# Side-chain swaps in a nanobody against 6-carboxy-5,6,7,8-tetrahydropterin synthase

The target is 6-carboxy-5,6,7,8-tetrahydropterin synthase from Bacteroidota. Its site is mostly helical, with a short stretch of strand and neighbouring loops. The binder is a 117-residue nanobody.

Target sequence: MASRIKISLKNEMTAYFAFFQITVLTSLSMLSVTKIFRFEMAHALNGYQGPCRFIHGHSYELHVSICPVHTSHEYIPAPGILYDFKELKKLVQETVISRLDHHLVLSAEYMEKEKPQQTEENLFIMDAEPSAENLLLWIRHNLLIILPASIKLHALRLYETKDSYAEWRSE

Starting binder sequence: QVQLVESGGGLVQAGDSLRLSCAASGRISFREPMGWFRQAPGKERERVASIFPSGDRTDYADSVKGRFTISRDNAKRTLYLQMNTLKPEDTAVYYCAAMSMSALLYWGQGTQVTVSS

This is the structural model for those sequences.
């Protein structure tokens, strides 16, 4: 799903005020909370021109952002939280992190073509290349199934290095 | 190929029960969560229930809590939704959702549930 267009530029206040106010207020009124996860994973990318086609590892950082299903400007009732971070931790750990952390992730095509010696108990074979983009899609699809109906997945960001990340955002 | 096939829908009266089944074939992964979604006419698809791979943890939409029960049988590669005390508001096409081994999210073709008053 395409992400919502945000006003990222400092717009002059000479724009039509009603339209500008509606857009800005909608953007500024969205409450979200983020839990950050870190994991170590090795992978290789079949078909890549360069070093990434060989097995190598990264220290990944995953940001999981959630928001309310229904927008409200009122205080959140007791205990005042959108969702318990301990519960979010459990959901993401059990469905995502446990499958990736300390795993070697390779595509089925890579396994067929390169026929690496399988020595890892923690091998995860995907039918797609395990790029940051495809891992993020896998993570998104898992969370869309498992997250409670009371909250909505707002955004995901997966850093493969400190300087680069893949991102998905809801509208 | 990857297929999810829902069955068990039908036309029933309010207060009746139905049990939906979702048979998975091909490269559907039973190591990820699975869920039931529904879409009523003119509405967006909504998540009805979800279940962890172990079966130990489930979650339900508020509108169905206490009436619907999700379960899975990993040996039979089947997901279930027991729907009790059906209401006209439960009228929708019900979809099973699961991930393939390729990490793609799939829905079946859906099964129609119609609850008359």
């Amino acid at each position: 799903m395409a992400s919502r267009i945000k006003i990222s530029l400092k717009n002059e206040m000479t724009a039509y005020f009603a339209f500008f106010q509606i857009t800005v207020l909608t953007s500024l009124s969205m409450l979200s909370v983020t839990k950050i996860f870190r994991f170590e994973m090795a992978h290789a990318l079949n078909g890549y021109q360069g070093p990434c086609r060989f097995i190598h590892g990264h220290s990944y950082e995953l940001h999981v952002s959630i928001c309310p299903v229904h927008t409200s400007h009122e205080y959140i009732p007791a205990p005042g939280i959108l969702y318990d971070f301990k519960e979010l931790k459990k959901l993401v750990q059990e469905t995502v992190i446990s499958r990736l952390d300390h795993h070697l992730v390779l595509s089925a095509e890579y396994m067929e073509k390169e026929k690496p010696q399988q020595t890892e108990e923690n091998l995860f074979i995907m039918d797609a290349e395990p790029s940051a983009e495809n891992l993020l899609l896998w993570i998104r699809h898992n969370l869309l199934i498992i997250l409670p109906a009371s909250i909505k997945l707002h955004a995901l960001r997966l850093y493969e290095t400190k300087d680069s990340y893949a991102e998905w955002r809801s509208e | 190929q990857v297929q999810l096939v829902e069955s068990g829908g039908g036309l029933v009266q309010a207060g009746d029960s139905l049990r939906l089944s979702c048979a998975a074939s091909g490269r559907i992964s039973f190591r990820e969560p699975m869920g039931w979604f529904r879409q009523a006419p003119g509405k967006e698809r909504e998540r009805v229930a979800s279940i962890f791979p172990s079966g130990d943890r489930t979650d339900y939409a508020d509108s169905v809590k206490g009436r619907f029960t999700i379960s899975r049988d990993n040996a039979k590669r089947t997901l279930y939704l027991q729907m009790n005390t059906l209401k006209p508001e439960d009228t929708a096409v019900y979809y099973c959702a699961a991930m393939s081994m390729s990490a793609l999210l799939y829905w079946g073709q859906g099964t129609q549930v119609t609850v008359s008053s």

All structures and binding effects here are predicted by computation, not measured in a laboratory. Residues are numbered sequentially along each chain, without an antibody numbering scheme. Each mutant is made from, and compared with, the parent, meaning the best design so far.

## E32R

With E32R, predicted binding goes down. In the parent, Glu32 of CDR1 forms a salt bridge with target Arg99, and both hydrogen-bonds to and rests against target Trp138. The mutant cannot be placed reliably, but a positive charge facing Arg99 would plausibly turn attraction into repulsion. The parent is kept.

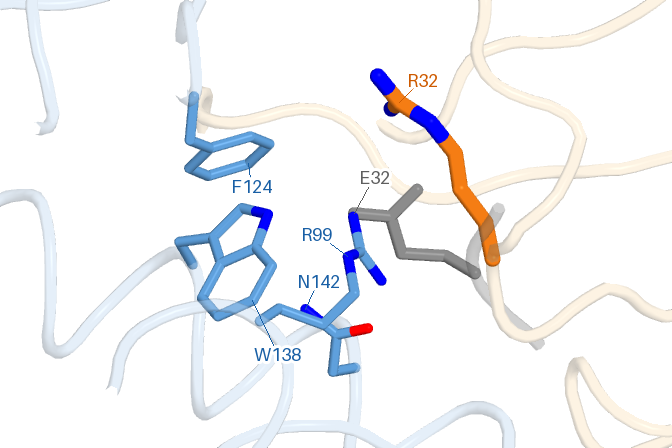
E32R near target Arg99 and Trp138, with the old side chain gray, the new one orange and target residues blue. Only one of the repeated predictions is pictured each time, with dashes for its possible hydrogen bonds; a bond that most other predictions lack is treated as absent in the text.

## R57M+S102M

Following R57M+S102M, modelled affinity decreases. The parent's Arg57, in CDR2, pairs with target Glu87 and lies against Leu91, while its Ser102, in CDR3, touches target Asp127. Methionine cannot form that salt bridge, which may explain the decline, although the mutant's placement is uncertain and the swaps are not separated. Neither is retained.

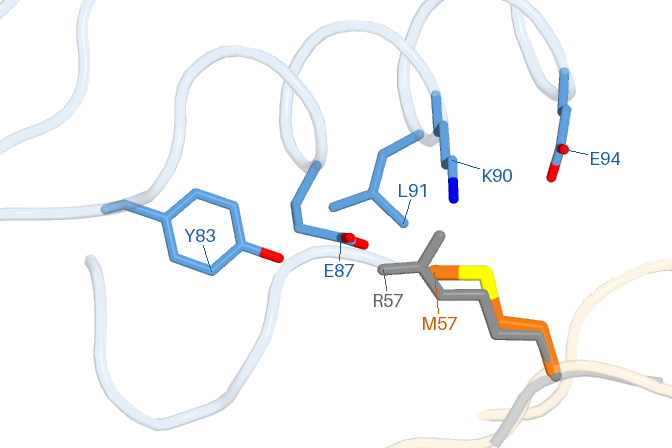
R57M, overlaid on the parent's pose, near target Glu87, Lys90 and Leu91.

## R31S+M99I+A103V

In the R31S+M99I+A103V mutant, predicted recognition of the target is greatly improved. In CDR1, Ser31 keeps the backbone hydrogen bond to target Arg99 while removing a positive charge from its vicinity. In CDR3, Ile99 still contacts target His141 and Asn142, but trades methionine's contact with Trp138 for one with Ile145. Binder Val103 preserves alanine's contact with target Trp138 and backbone hydrogen bond to His141, and also reaches Met126 and Ala128. Nearby, binder Met101 gains a backbone-to-backbone hydrogen bond with target Asp127.

Less repulsion and fuller nonpolar packing are both plausible causes, though no single swap can take the credit. This mutant becomes the parent.

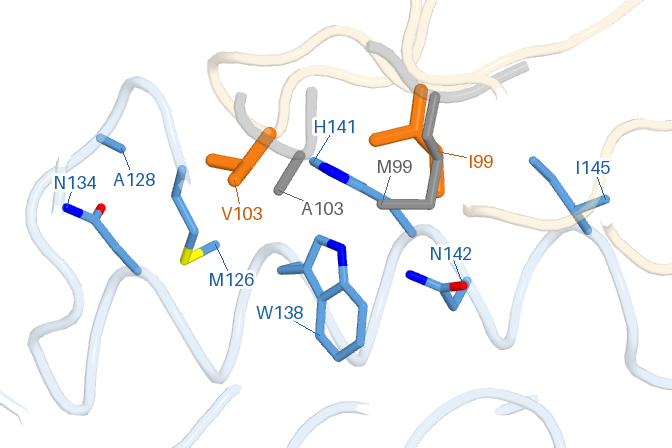
M99I and A103V among target Met126, Ala128, Trp138, His141 and Ile145.

## S50N+V103T+L105F

When S50N+V103T+L105F is put into the binder, computed affinity falls sharply. In CDR2, Ser50 touches target Ile145 and Ile146, whereas Asn50 touches only Ile145. Binder Thr103 replaces a valine methyl with a hydroxyl and loses target Met126 and Ala128, suggesting that this patch prefers a nonpolar partner. In CDR3, Phe105 meets target His141 and Ile145 just as leucine does. The parent stands.

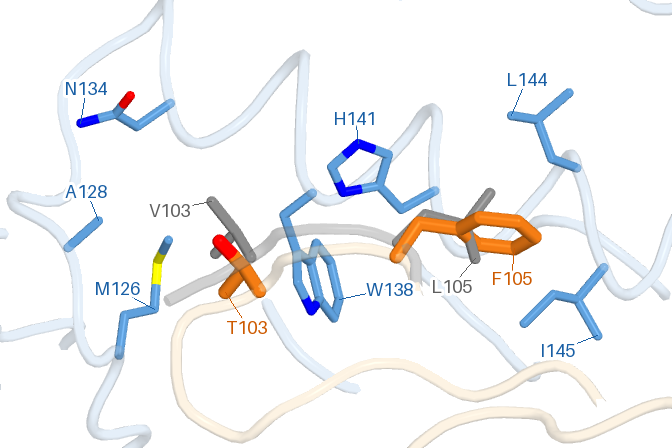
V103T and L105F beside target Met126, Trp138, His141 and Ile145.

## F52D+L104I+L105P

With F52D+L104I+L105P, predicted binding goes down steeply. The parent's Phe52, in CDR2, lies against target Leu91, Glu94, Thr95 and Ile146. Its Leu104 only grazes target His141, while its Leu105 covers His141 and Ile145. No dependable model of the mutant complex emerges. Aspartate might be repelled by target Glu94, and proline might distort CDR3. All three swaps are discarded.

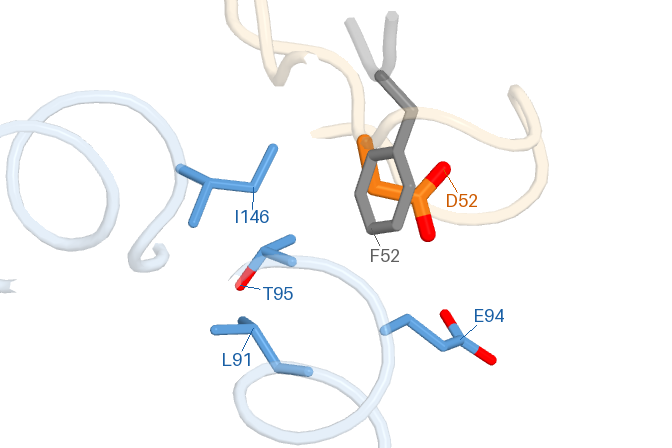
F52D beside target Leu91, Glu94, Thr95 and Ile146.

## E32D

Following E32D, modelled affinity increases. Binder Asp32, one methylene shorter than glutamate, keeps the salt bridge to target Arg99 and both interactions with Trp138. It gives up contact with target Asn142, which binder Pro33 now touches, and binder Ala97 gains contact with target Ile145. The shorter acid may let neighbouring residues settle closer while preserving the charge pair. E32D is carried forward.

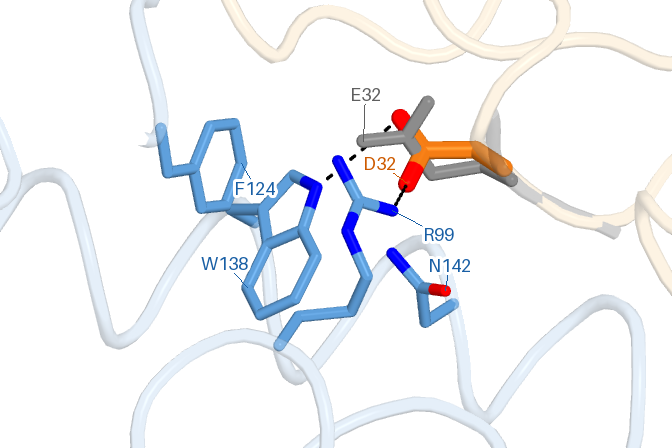
E32D beside target Arg99, Trp138 and Asn142.

## I99V+L105P

In the I99V+L105P mutant, predicted recognition is much poorer than in the parent. Both smaller side chains lose target Ile145, although binder Val99 picks up target Trp138. Binder Asp32 also loses its hydrogen bond and packing with that tryptophan. New contacts elsewhere, including binder Met101 against target Phe124, apparently cannot offset the thinner packing on the helix. The parent is kept.

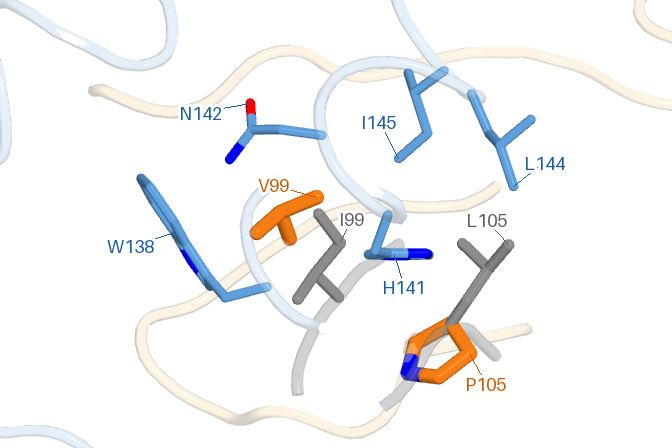
I99V and L105P facing target Trp138, His141, Asn142 and Ile145.

## I99T

Putting I99T into the binder makes computed affinity fall. Binder Thr99 still touches target His141 and Asn142, and adds a hydrogen bond to Asn142, but no longer reaches Ile145. Binder Asp32 exchanges its hydrogen bond to target Trp138 for one to Asn142. This single swap suggests that isoleucine's nonpolar reach is worth more here than an added polar contact. Ile99 stays.

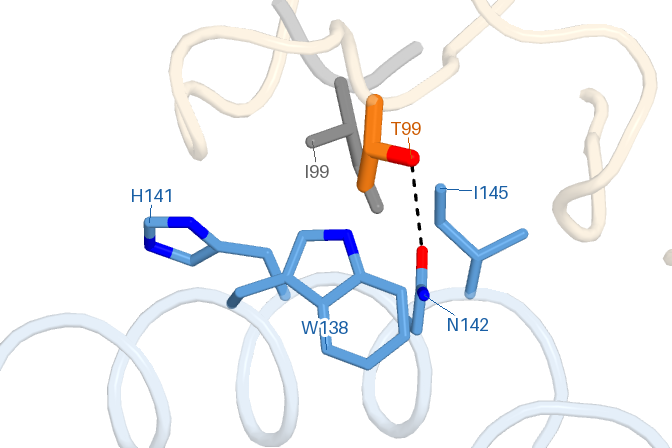
I99T facing target His141, Asn142 and Ile145.

## R27Y+D32E

With R27Y+D32E, binding is predicted to go down. In CDR1, Arg27 forms a salt bridge with target Asp127, which the neutral Tyr27 scarcely reaches. Binder Glu32 keeps its links to target Arg99 and Trp138, but again takes over the Asn142 contact from binder Pro33. The lost charge pair and the reversal of a favorable swap probably both contribute. Neither swap is adopted.

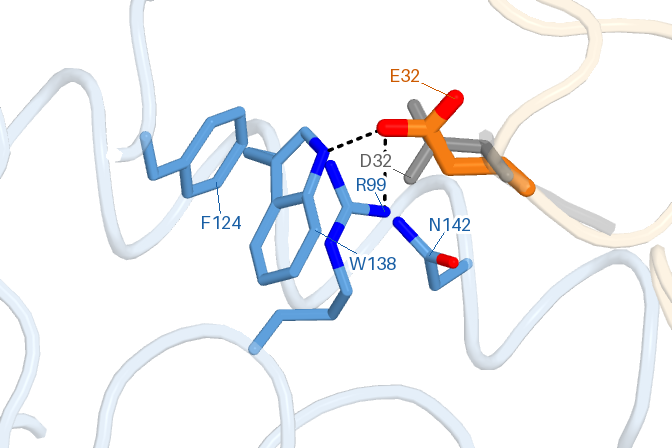
D32E beside target Arg99, Trp138 and Asn142.

## L105E

Following L105E, modelled affinity decreases greatly. Binder Glu105 gains a salt bridge with target Arg140 and still touches His141, but loses Ile145. Elsewhere, binder Asp32 loses its hold on target Trp138, and binder Pro33 leaves target Asn142. A new salt bridge thus seems a poor exchange for nonpolar packing here, perhaps because the wider interface shifts. Leu105 stays.

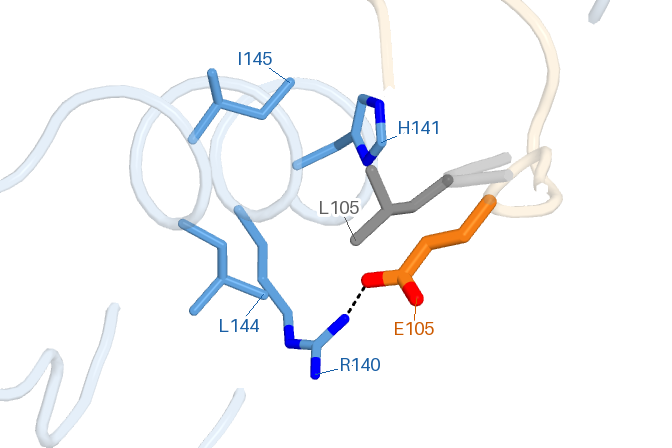
L105E near target Arg140, His141 and Ile145.

## F52L+L104N

In the F52L+L104N mutant, predicted recognition is improved over the parent. Binder Leu52 only brushes target Thr95 and Ile146, whereas phenylalanine rests on both, as well as on Leu91 and Glu94. Binder Asn104, like the leucine before it, hardly meets target His141. These contacts do not explain the gain. Both swaps pass into the new parent.

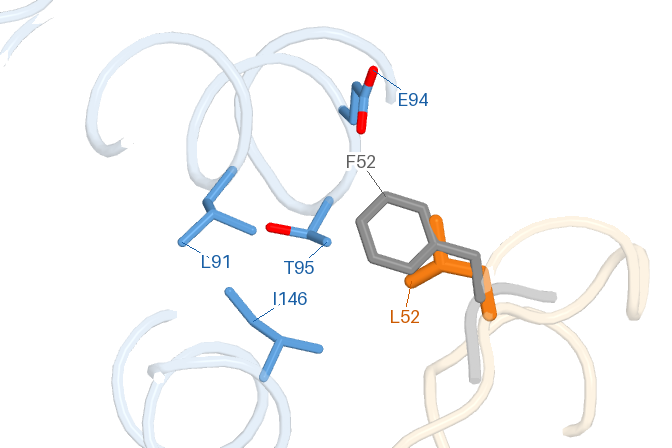
F52L near target Leu91, Glu94, Thr95 and Ile146.

## A98L+S102G+N104S

When A98L+S102G+N104S is introduced, expected affinity falls sharply. These CDR3 residues make only glancing contacts in the parent: Ala98 with target Ile145, Ser102 with target Asp127 and Ala128, and Asn104 with target His141. The mutant has no reliable placement, so the cause is unclear, though leucine's bulk or glycine's flexibility might alter the loop. The parent stands.

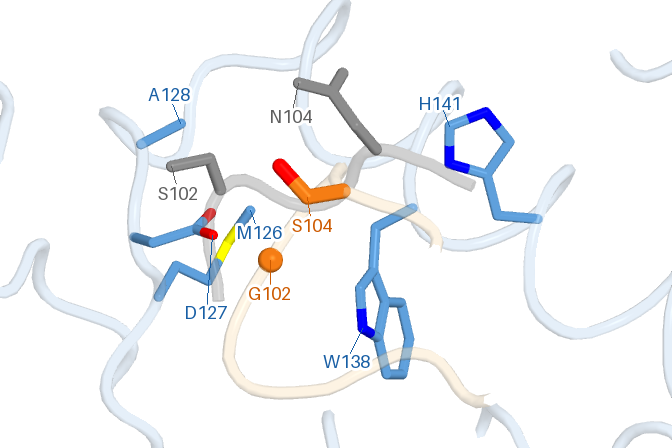
S102G and N104S near target Asp127, Ala128 and His141.

## S31R+N104R

With S31R+N104R, predicted binding goes down a long way. Binder Arg31 keeps the backbone hydrogen bond to target Arg99 but again puts a like charge beside it. Binder Arg104 remains at the fringe of target His141. Framework Arg47 gains contacts, while binder Arg27 and Ala97 lose packing against target Asp127 and Ile145, respectively. Repulsion fits the earlier gain that accompanies R31S, although neither mutant isolates position 31. Both swaps are dropped.

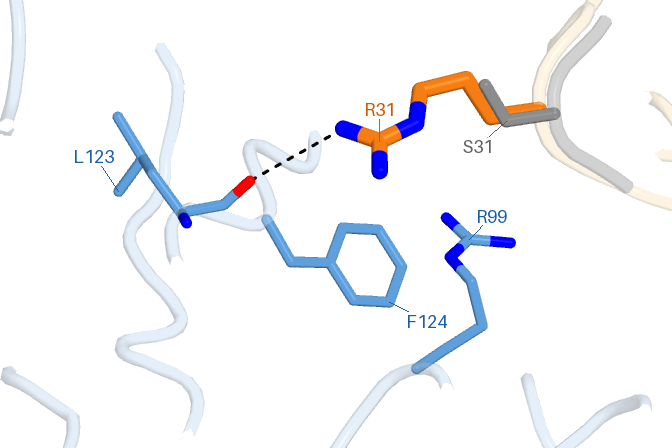
S31R near target Arg99, Leu123 and Phe124.

## S31T+V103Y+N104K

Following S31T+V103Y+N104K, modelled affinity decreases steeply. In the parent, Ser31 bonds through the backbone to target Arg99, Val103 fits against target Met126 and Trp138, and Asn104 skims target His141. Tyrosine may be too large for valine's space, but the mutant's geometry is uncertain and the other swaps may contribute. The parent is kept.

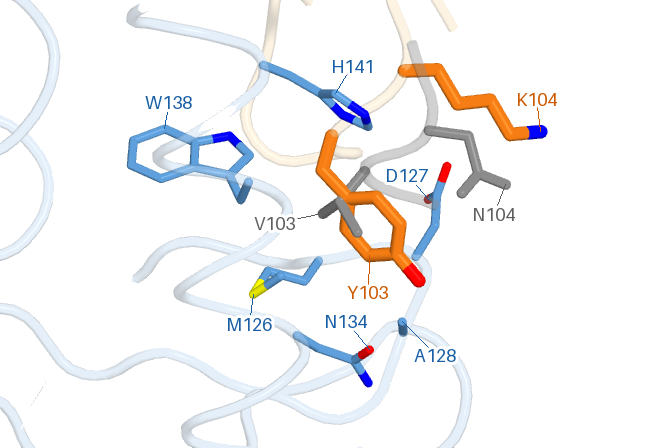
V103Y and N104K near target Met126, Trp138 and His141.

## G35R

In the G35R mutant, predicted recognition is far poorer. Gly35 of CDR1 lies just within reach of target Ile145, around which several binder side chains gather. The mutant cannot be positioned with confidence, but a long, charged side chain would probably crowd this largely nonpolar cluster. Gly35 stays.

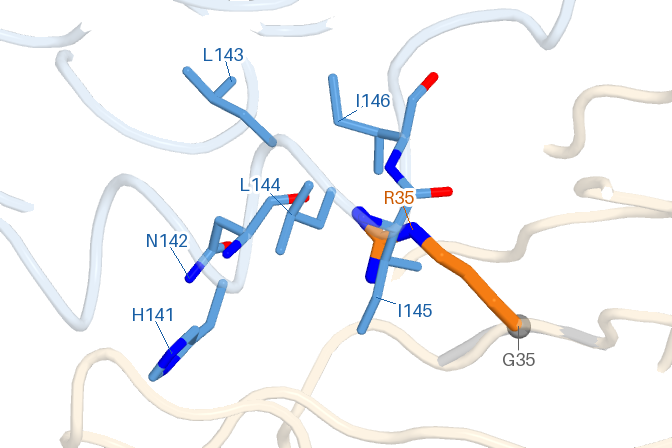
G35R, overlaid on the parent's pose, near target Asn142, Ile145 and Ile146.

## The resulting design

The best design overall carries R31S+E32D+F52L+M99I+A103V+L104N. It is predicted to bind far better than the starting nanobody, and its interface is modelled with confidence.

Final binder sequence: QVQLVESGGGLVQAGDSLRLSCAASGRISFSDPMGWFRQAPGKERERVASILPSGDRTDYADSVKGRFTISRDNAKRTLYLQMNTLKPEDTAVYYCAAISMSVNLYWGQGTQVTVSS

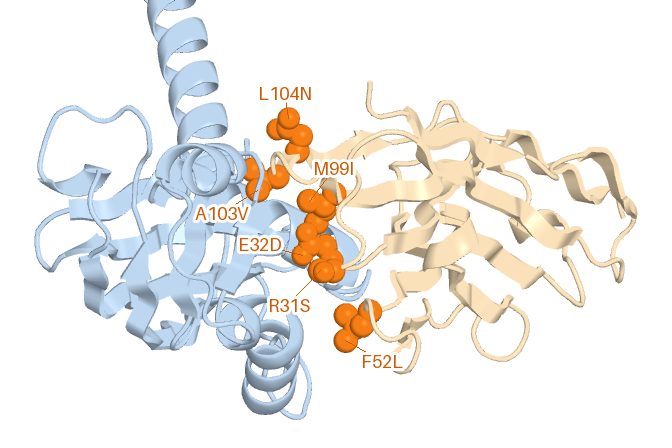
The whole final complex, with the target pale blue, the binder pale orange and side chains that differ from the start as orange spheres.

## What this target wants from a binder

The predictions favor nonpolar packing on the target helix bearing Trp138, His141 and Ile145. Binder Ile99 and Leu105, each supported by a single-swap comparison, cover His141 and Ile145. Binder Phe37, Ser50 and Ala97 also surround Ile145, and binder Val103 spans target Met126 and Trp138.

Around this core, the models favor complementary charges: a short acid at binder position 32 for target Arg99 and, less certainly, binder Arg27 for target Asp127 and binder Arg57, which pairs with target Glu94 in the final complex. Small, neutral serine appears to suit binder position 31, and position 52 need not be aromatic.

The predictions disfavor positive charge near target Arg99, polar replacements at binder positions 99 and 105 even when they add a hydrogen bond or salt bridge, and arginine in place of binder Gly35. Proline at binder position 105 and threonine or tyrosine at 103 also look unfavorable, though they appear only alongside other swaps.